Scientist: The target is a RelE/ParE family toxin from a Serratia type II toxin-antitoxin system: MADIYLTKTFQGFAARERISDATIVKAAREMQHQRYDANLGGCVYKKRIARAGAGKRGGYRVLIVFRDEDRLFFMRGFAKSERENISADELQGLKHLAALYSWSTTGSYGG

The starting binder is an antibody Fv, with heavy (HC) and light (LC) chains each numbered sequentially: VH: EVQLVESGGGLVQPGGSLRLSCAASGFTFSDYDMHWVRQAPGKGLEWVAYIDPGIGLTYYADSVKGRFTISADTSKNTAYLQMNSLRAEDTAVYYCARDRDPSGPSYLAYWGQGTLVTVSS VL: DIQMTQSPSSLSASVGDRVTITCRASQSIRSFLAWYQQKPGKAPKLLIYSASSLQSGVPSRFSGSRSGTDFTLTISSLQPEDFATYYCQQVYEMPYTFGQGTKVEIK

Where does it sit?

Colleague: Across target strands bearing Tyr36 to Gly41, Lys46, Arg48, Tyr60, Val62 and Phe78, plus nearby loops and helices. All structures and binding outcomes here are computed, not measured.

Scientist: Do HC Tyr50→Met, Ile55→Pro and Tyr59→Trp tend to improve or spoil binding?

Colleague: They spoil predicted binding badly, leaving no reliable pose. In CDR-H2, Tyr50 hydrogen-bonds to target Lys46, Ile55 rests against target Val62 and Phe78, and Tyr59 against target Leu40 and Leu91. Any of these changes could be responsible.

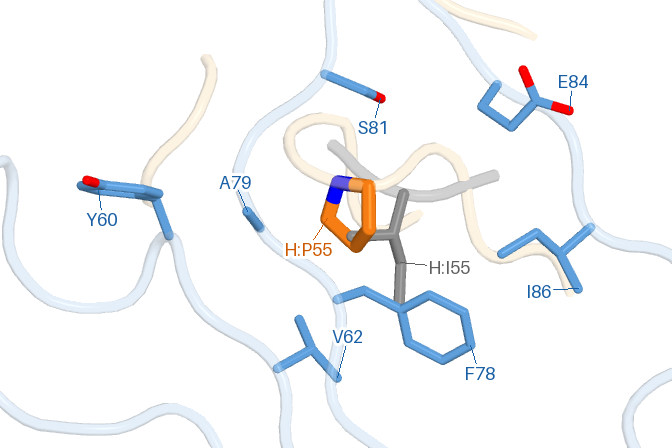
HC Ile55→Pro near target Val62, Phe78 and Ile86, with the old side chain gray, the new one orange and target residues blue. The close-ups each come from a single predicted structure, whose polar contacts are dashed; the text counts only contacts that most of the models share.

Scientist: Does LC Tyr92→Ile outperform the starting design?

Colleague: No, it is predicted to underperform by far. This CDR-L3 tyrosine hydrogen-bonds to target Asn39 through its backbone, which isoleucine also has, so that contact doesn't explain the loss. Perhaps the branched side chain distorts the loop.

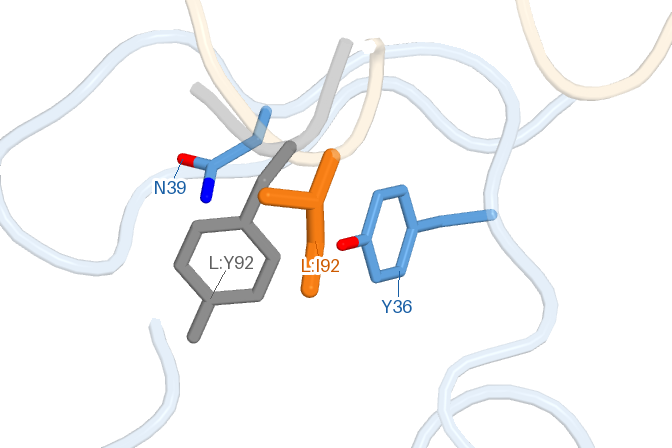
LC Tyr92→Ile with target Tyr36 and Asn39.

Scientist: What happens with HC Tyr50→Asp plus LC Tyr92→Ile?

Colleague: Predicted binding gets much weaker. Aspartate could in principle pair with target Lys46, but it is much shorter than tyrosine, and it doesn't rescue the isoleucine change.

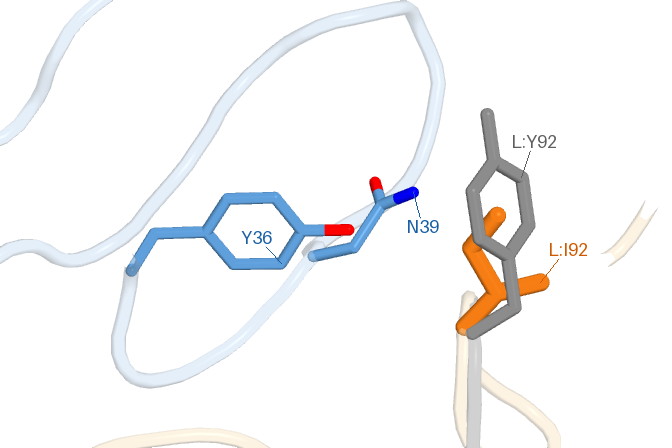
LC Tyr92→Ile, overlaid on the earlier pose, with target Tyr36 and Asn39.

Scientist: Are HC Asp31→Asn, LC Tyr92→Glu and LC Tyr96→Phe likely to make it stickier?

Colleague: No, it is expected to be far less sticky. Asparagine lacks the charge for Asp31's salt bridge from CDR-H1 to target Lys80, and position 92 loses its ring again. Tyr96 only grazes target Ala38 and Asn39. The effects can't be separated.

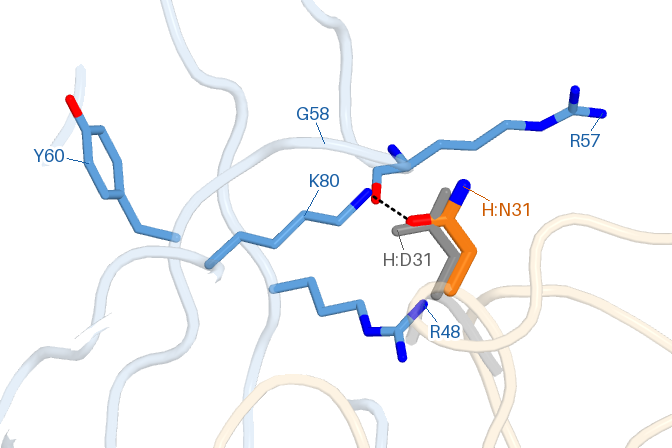
HC Asp31→Asn with target Arg48, Tyr60 and Lys80.

Scientist: Tell me if HC Asp52→Tyr, LC Phe32→Thr and LC Tyr96→Phe compromise binding.

Colleague: Yes, severely, in the prediction. Tyrosine can't reproduce Asp52's salt bridge to target Lys46, and threonine removes the CDR-L1 ring lying against target Tyr36. Either might matter.

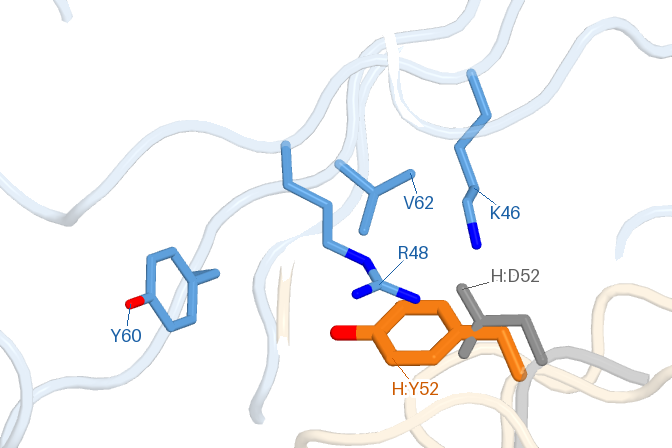
HC Asp52→Tyr with target Lys46, Arg48, Tyr60 and Val62.

Scientist: Explain briefly how HC Tyr50→Trp, Asp52→Trp and Gly56→Asn affect binding.

Colleague: They sharply erode modelled binding. Bulky rings replace polar partners of target Lys46, plausibly crowding it while leaving its charge less satisfied. Gly56 only brushes target Asn85 and Ile86, though glycine may help the loop turn.

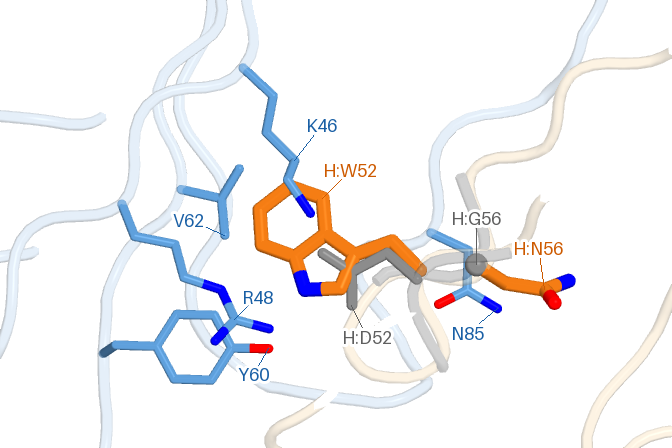
HC Asp52→Trp and Gly56→Asn, overlaid on the earlier pose, with target Lys46, Arg48 and Asn85.

Scientist: Does HC Tyr59→Phe alone tend to improve or spoil binding?

Colleague: It spoils predicted binding badly. Phenylalanine keeps the ring that meets target Leu40 and Leu91 but lacks the hydroxyl, suggesting that the hydrogen bond to target Lys95 helps hold the starting pose.

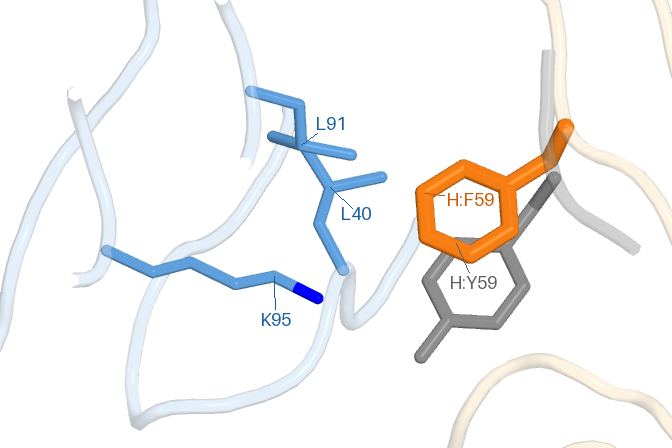
HC Tyr59→Phe with target Leu40, Leu91 and Lys95.

Scientist: Does the mutant with HC Thr58→Val and LC Glu93→Asp outperform the start?

Colleague: No, it is predicted to fall far short. Thr58 hardly reaches target Leu91, whereas Glu93 lies against target Asn39 and Gly41. Aspartate keeps the charge but may be too short; valine could also contribute.

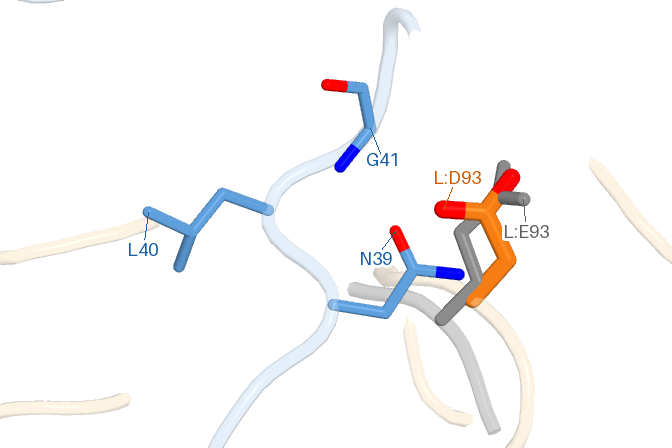
LC Glu93→Asp with target Asn39, Leu40 and Gly41.

Scientist: What happens if we go with LC Glu93→Ser?

Colleague: Predicted binding gets weaker, with no dependable pose. Serine probably offers too little surface to cover target Asn39 and Gly41.

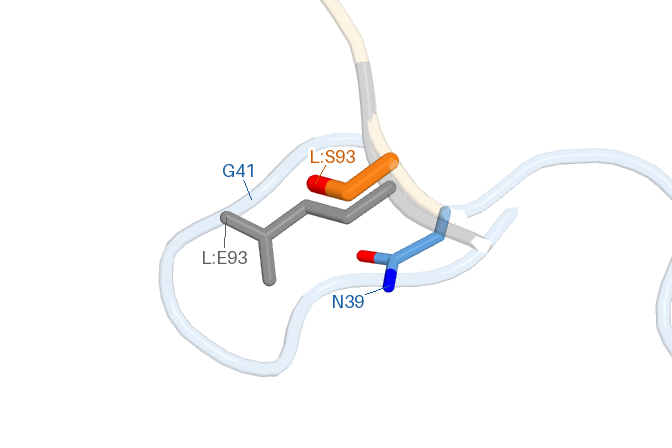
LC Glu93→Ser with target Asn39 and Gly41.

Scientist: Are HC Asp31→Val and Leu57→Met likely to make it stickier?

Colleague: No, it is expected to be much less sticky. Valine can't form the salt bridge to target Lys80. Methionine stays hydrophobic but is more flexible, and may fit less snugly against target Leu40, Lys46 and Ile86. Neither change is isolated.

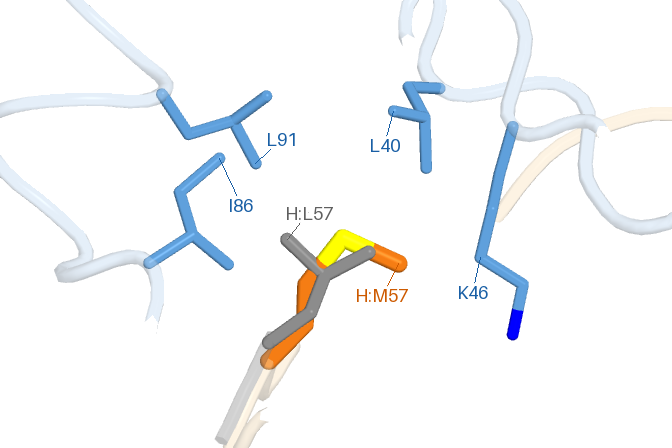
HC Leu57→Met with target Leu40, Lys46, Ile86 and Leu91.

Scientist: Tell me if HC Tyr59→Phe with LC Glu93→Ser compromises binding.

Colleague: Yes, predicted binding is heavily compromised. Each hurts alone, and together they remove both the hydroxyl facing target Lys95 and some bulk beside target Asn39.

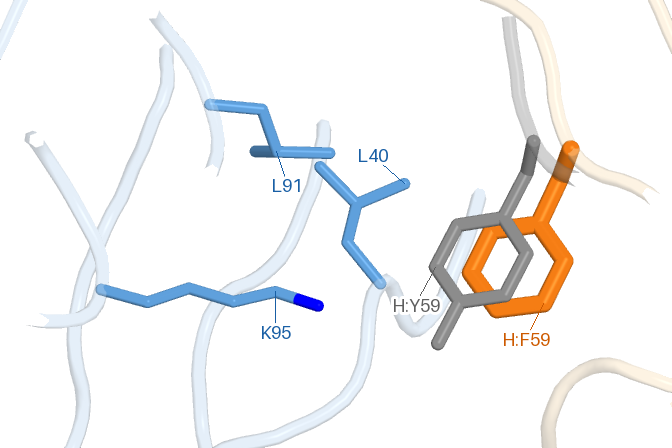
HC Tyr59→Phe with target Leu40, Leu91 and Lys95.

Scientist: How do HC Asp52→Asn and Tyr59→Glu affect binding?

Colleague: They greatly erode computed binding. Asparagine keeps aspartate's shape without the charge that attracts target Lys46. Glutamate might suit target Lys95, but is a poor substitute for a ring against leucines.

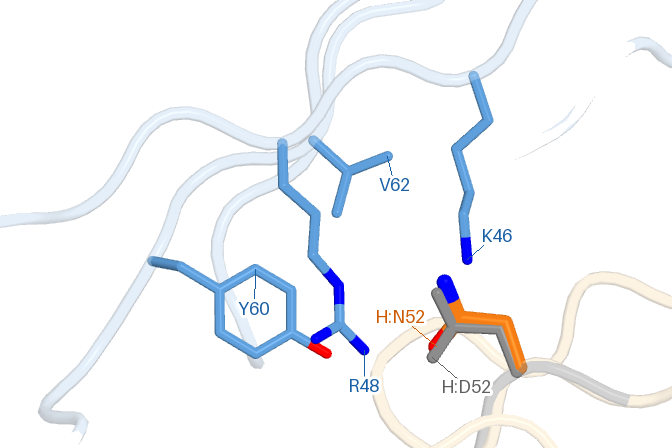
HC Asp52→Asn, overlaid on the earlier pose, with target Lys46, Arg48, Tyr60 and Val62.

Scientist: Do HC Tyr59→Arg and Ser103→Lys tend to improve or spoil binding?

Colleague: They spoil it considerably in the prediction. Arginine would bring positive charge toward target Lys95. Ser103, in CDR-H3, skims target Asp37 and Arg48, so lysine could meet repulsion there too.

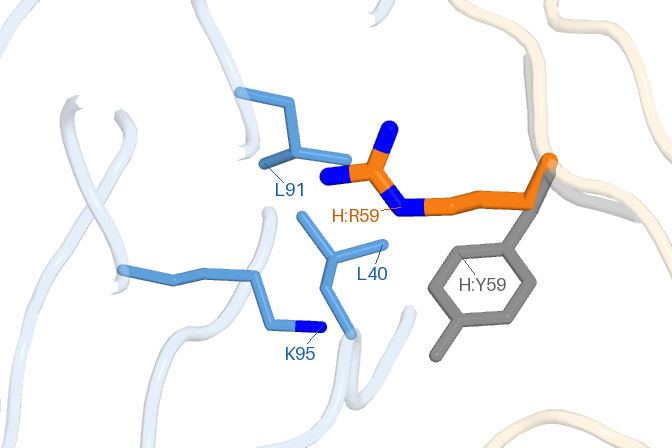
HC Tyr59→Arg, overlaid on the earlier pose, with target Leu40, Leu91 and Lys95.

Scientist: Do HC Tyr50→Gln, LC Tyr92→Pro and LC Glu93→Gln outperform the start?

Colleague: No, they are predicted to underperform badly, and as with every mutant up to here, no trustworthy pose emerges. Proline may reshape the backbone that meets target Asn39, and glutamine at HC 50 may not reach target Lys46.

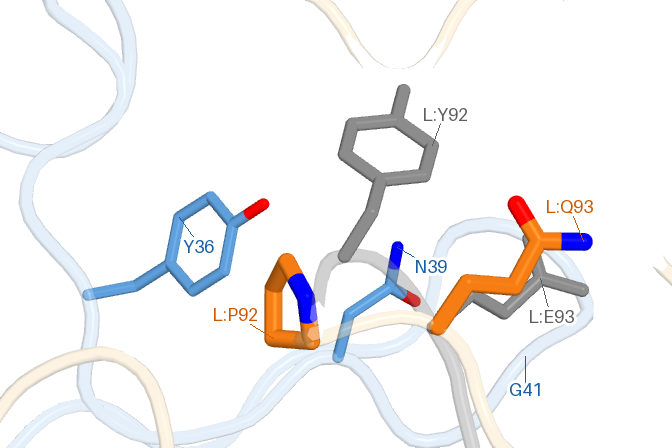
LC Tyr92→Pro and Glu93→Gln, overlaid on the earlier pose, with target Tyr36, Asn39 and Gly41.

Scientist: What happens with LC Phe32→Lys?

Colleague: Predicted binding improves. Phenylalanine simply leans on target Tyr36, while lysine hydrogen-bonds to it and to the backbone of target Gln34. A long side chain with a donor tip seems to suit these polar groups. This becomes the best design so far.

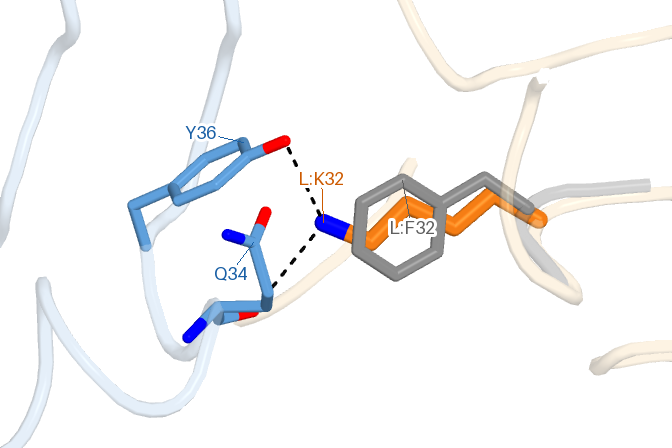
LC Phe32→Lys with target Gln34 and Tyr36.

Scientist: On that design, are HC Tyr32→Ile and LC Arg30→Trp likely to make it stickier?

Colleague: Yes, it is expected to be stickier, and both are kept. Tryptophan lies against target Gln34 as arginine does, perhaps helped by its broad, flat face. Isoleucine, like tyrosine, scarcely touches target Arg48. Elsewhere, LC Lys32 gains packing on target Gln34, HC Pro102 meets target Arg57, and the LC Tyr92 backbone hydrogen-bonds to target Tyr36. Neither change can take sole credit.

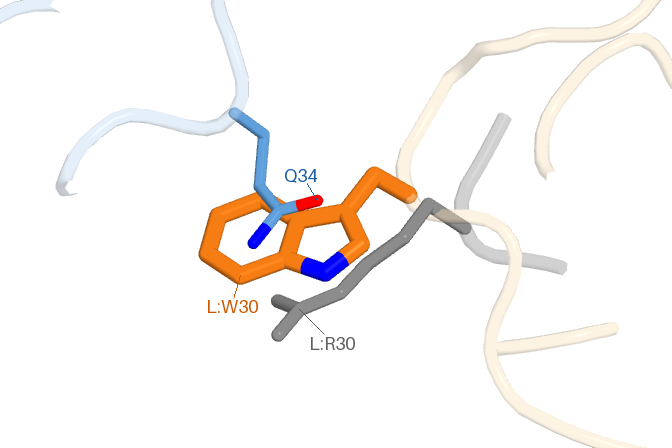
LC Arg30→Trp with target Gln34.

Scientist: Tell me if adding HC Arg100→Leu, HC Asp101→Gly and LC Glu93→Ile compromises binding.

Colleague: It doesn't; predicted binding strengthens, and all three carry forward. Isoleucine keeps glutamate's contact with target Asn39 and Gly41, suggesting that bulk matters there more than charge. The CDR-H3 positions make no lasting target contact before or after, so any effect is probably through loop shape. The heavy chain loses contacts with target Arg61, while HC Asp31 settles against target Tyr60 and HC Ile55 against target Val62 and Ile86. Which change drives the gain is unresolved.

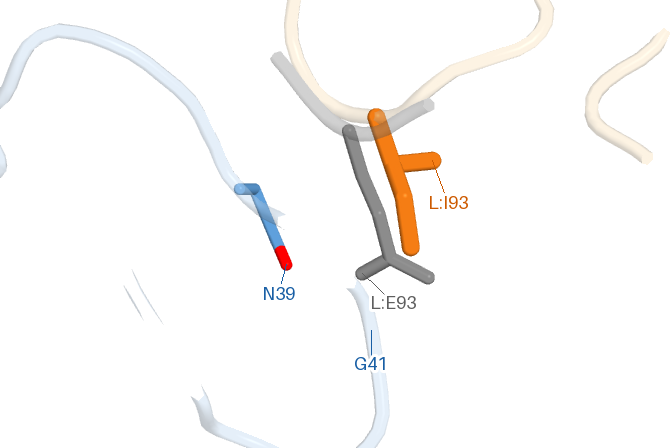
LC Glu93→Ile with target Asn39 and Gly41.

Scientist: How do HC Gly54→Ala and LC Ser31→Asn affect binding, against the best design so far?

Colleague: They leave predicted binding about as is, so neither is kept. Alanine, like glycine, only grazes target Glu84 and Asn85, and neither residue at LC 31 steadily touches the target.

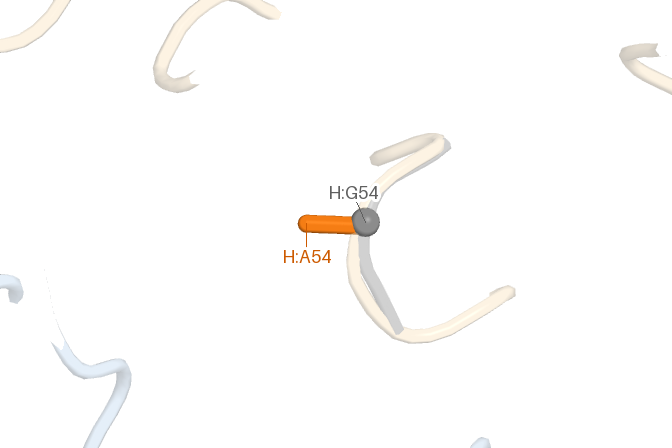
HC Gly54→Ala, with no target residue close enough to be drawn.

Scientist: Which design is best overall?

Colleague: The one with HC Tyr32→Ile, Arg100→Leu and Asp101→Gly and LC Arg30→Trp, Phe32→Lys and Glu93→Ile. It has a confidently modelled interface and is predicted to bind far better than the start: VH: EVQLVESGGGLVQPGGSLRLSCAASGFTFSDIDMHWVRQAPGKGLEWVAYIDPGIGLTYYADSVKGRFTISADTSKNTAYLQMNSLRAEDTAVYYCARDLGPSGPSYLAYWGQGTLVTVSS VL: DIQMTQSPSSLSASVGDRVTITCRASQSIWSKLAWYQQKPGKAPKLLIYSASSLQSGVPSRFSGSRSGTDFTLTISSLQPEDFATYYCQQVYIMPYTFGQGTKVEIK

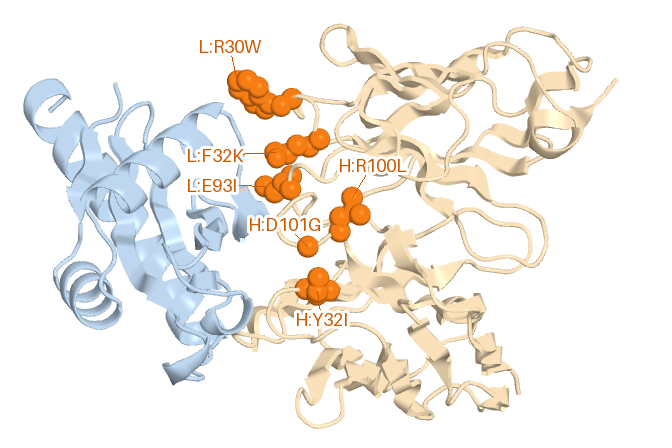
The final complex, target pale blue and binder pale orange, with side chains that differ from the start as orange spheres.

Scientist: So what does this target want from a binder?

Colleague: The predictions favor acidic and polar partners for its basic center: HC Asp33 pairs with target Lys46 and Arg48, and HC Asp52 and Tyr50 also hold Lys46. Alongside, they favor hydrophobic side chains, with HC Ile55 on target Val62, Phe78 and Ile86, and HC Leu57 on target Leu40 and Ile86. HC Asp31 and Pro102 rest on target Tyr60, and HC Pro105 on target Asp37.

For the light chain, they favor a long hydrogen-bond donor at 32, facing target Gln34 and Tyr36, which is the only gain traced to a single change. The best design also has a broad ring at LC 30 and hydrophobic bulk at LC 93.

They argue against shrinking LC 93 to serine, and against HC Tyr59→Phe or LC Tyr92→Ile, which each hurt the starting design although neither tyrosine is among the final design's main contacts. Replacing the partners of target Lys46 also looks risky, though that evidence comes only from combined changes.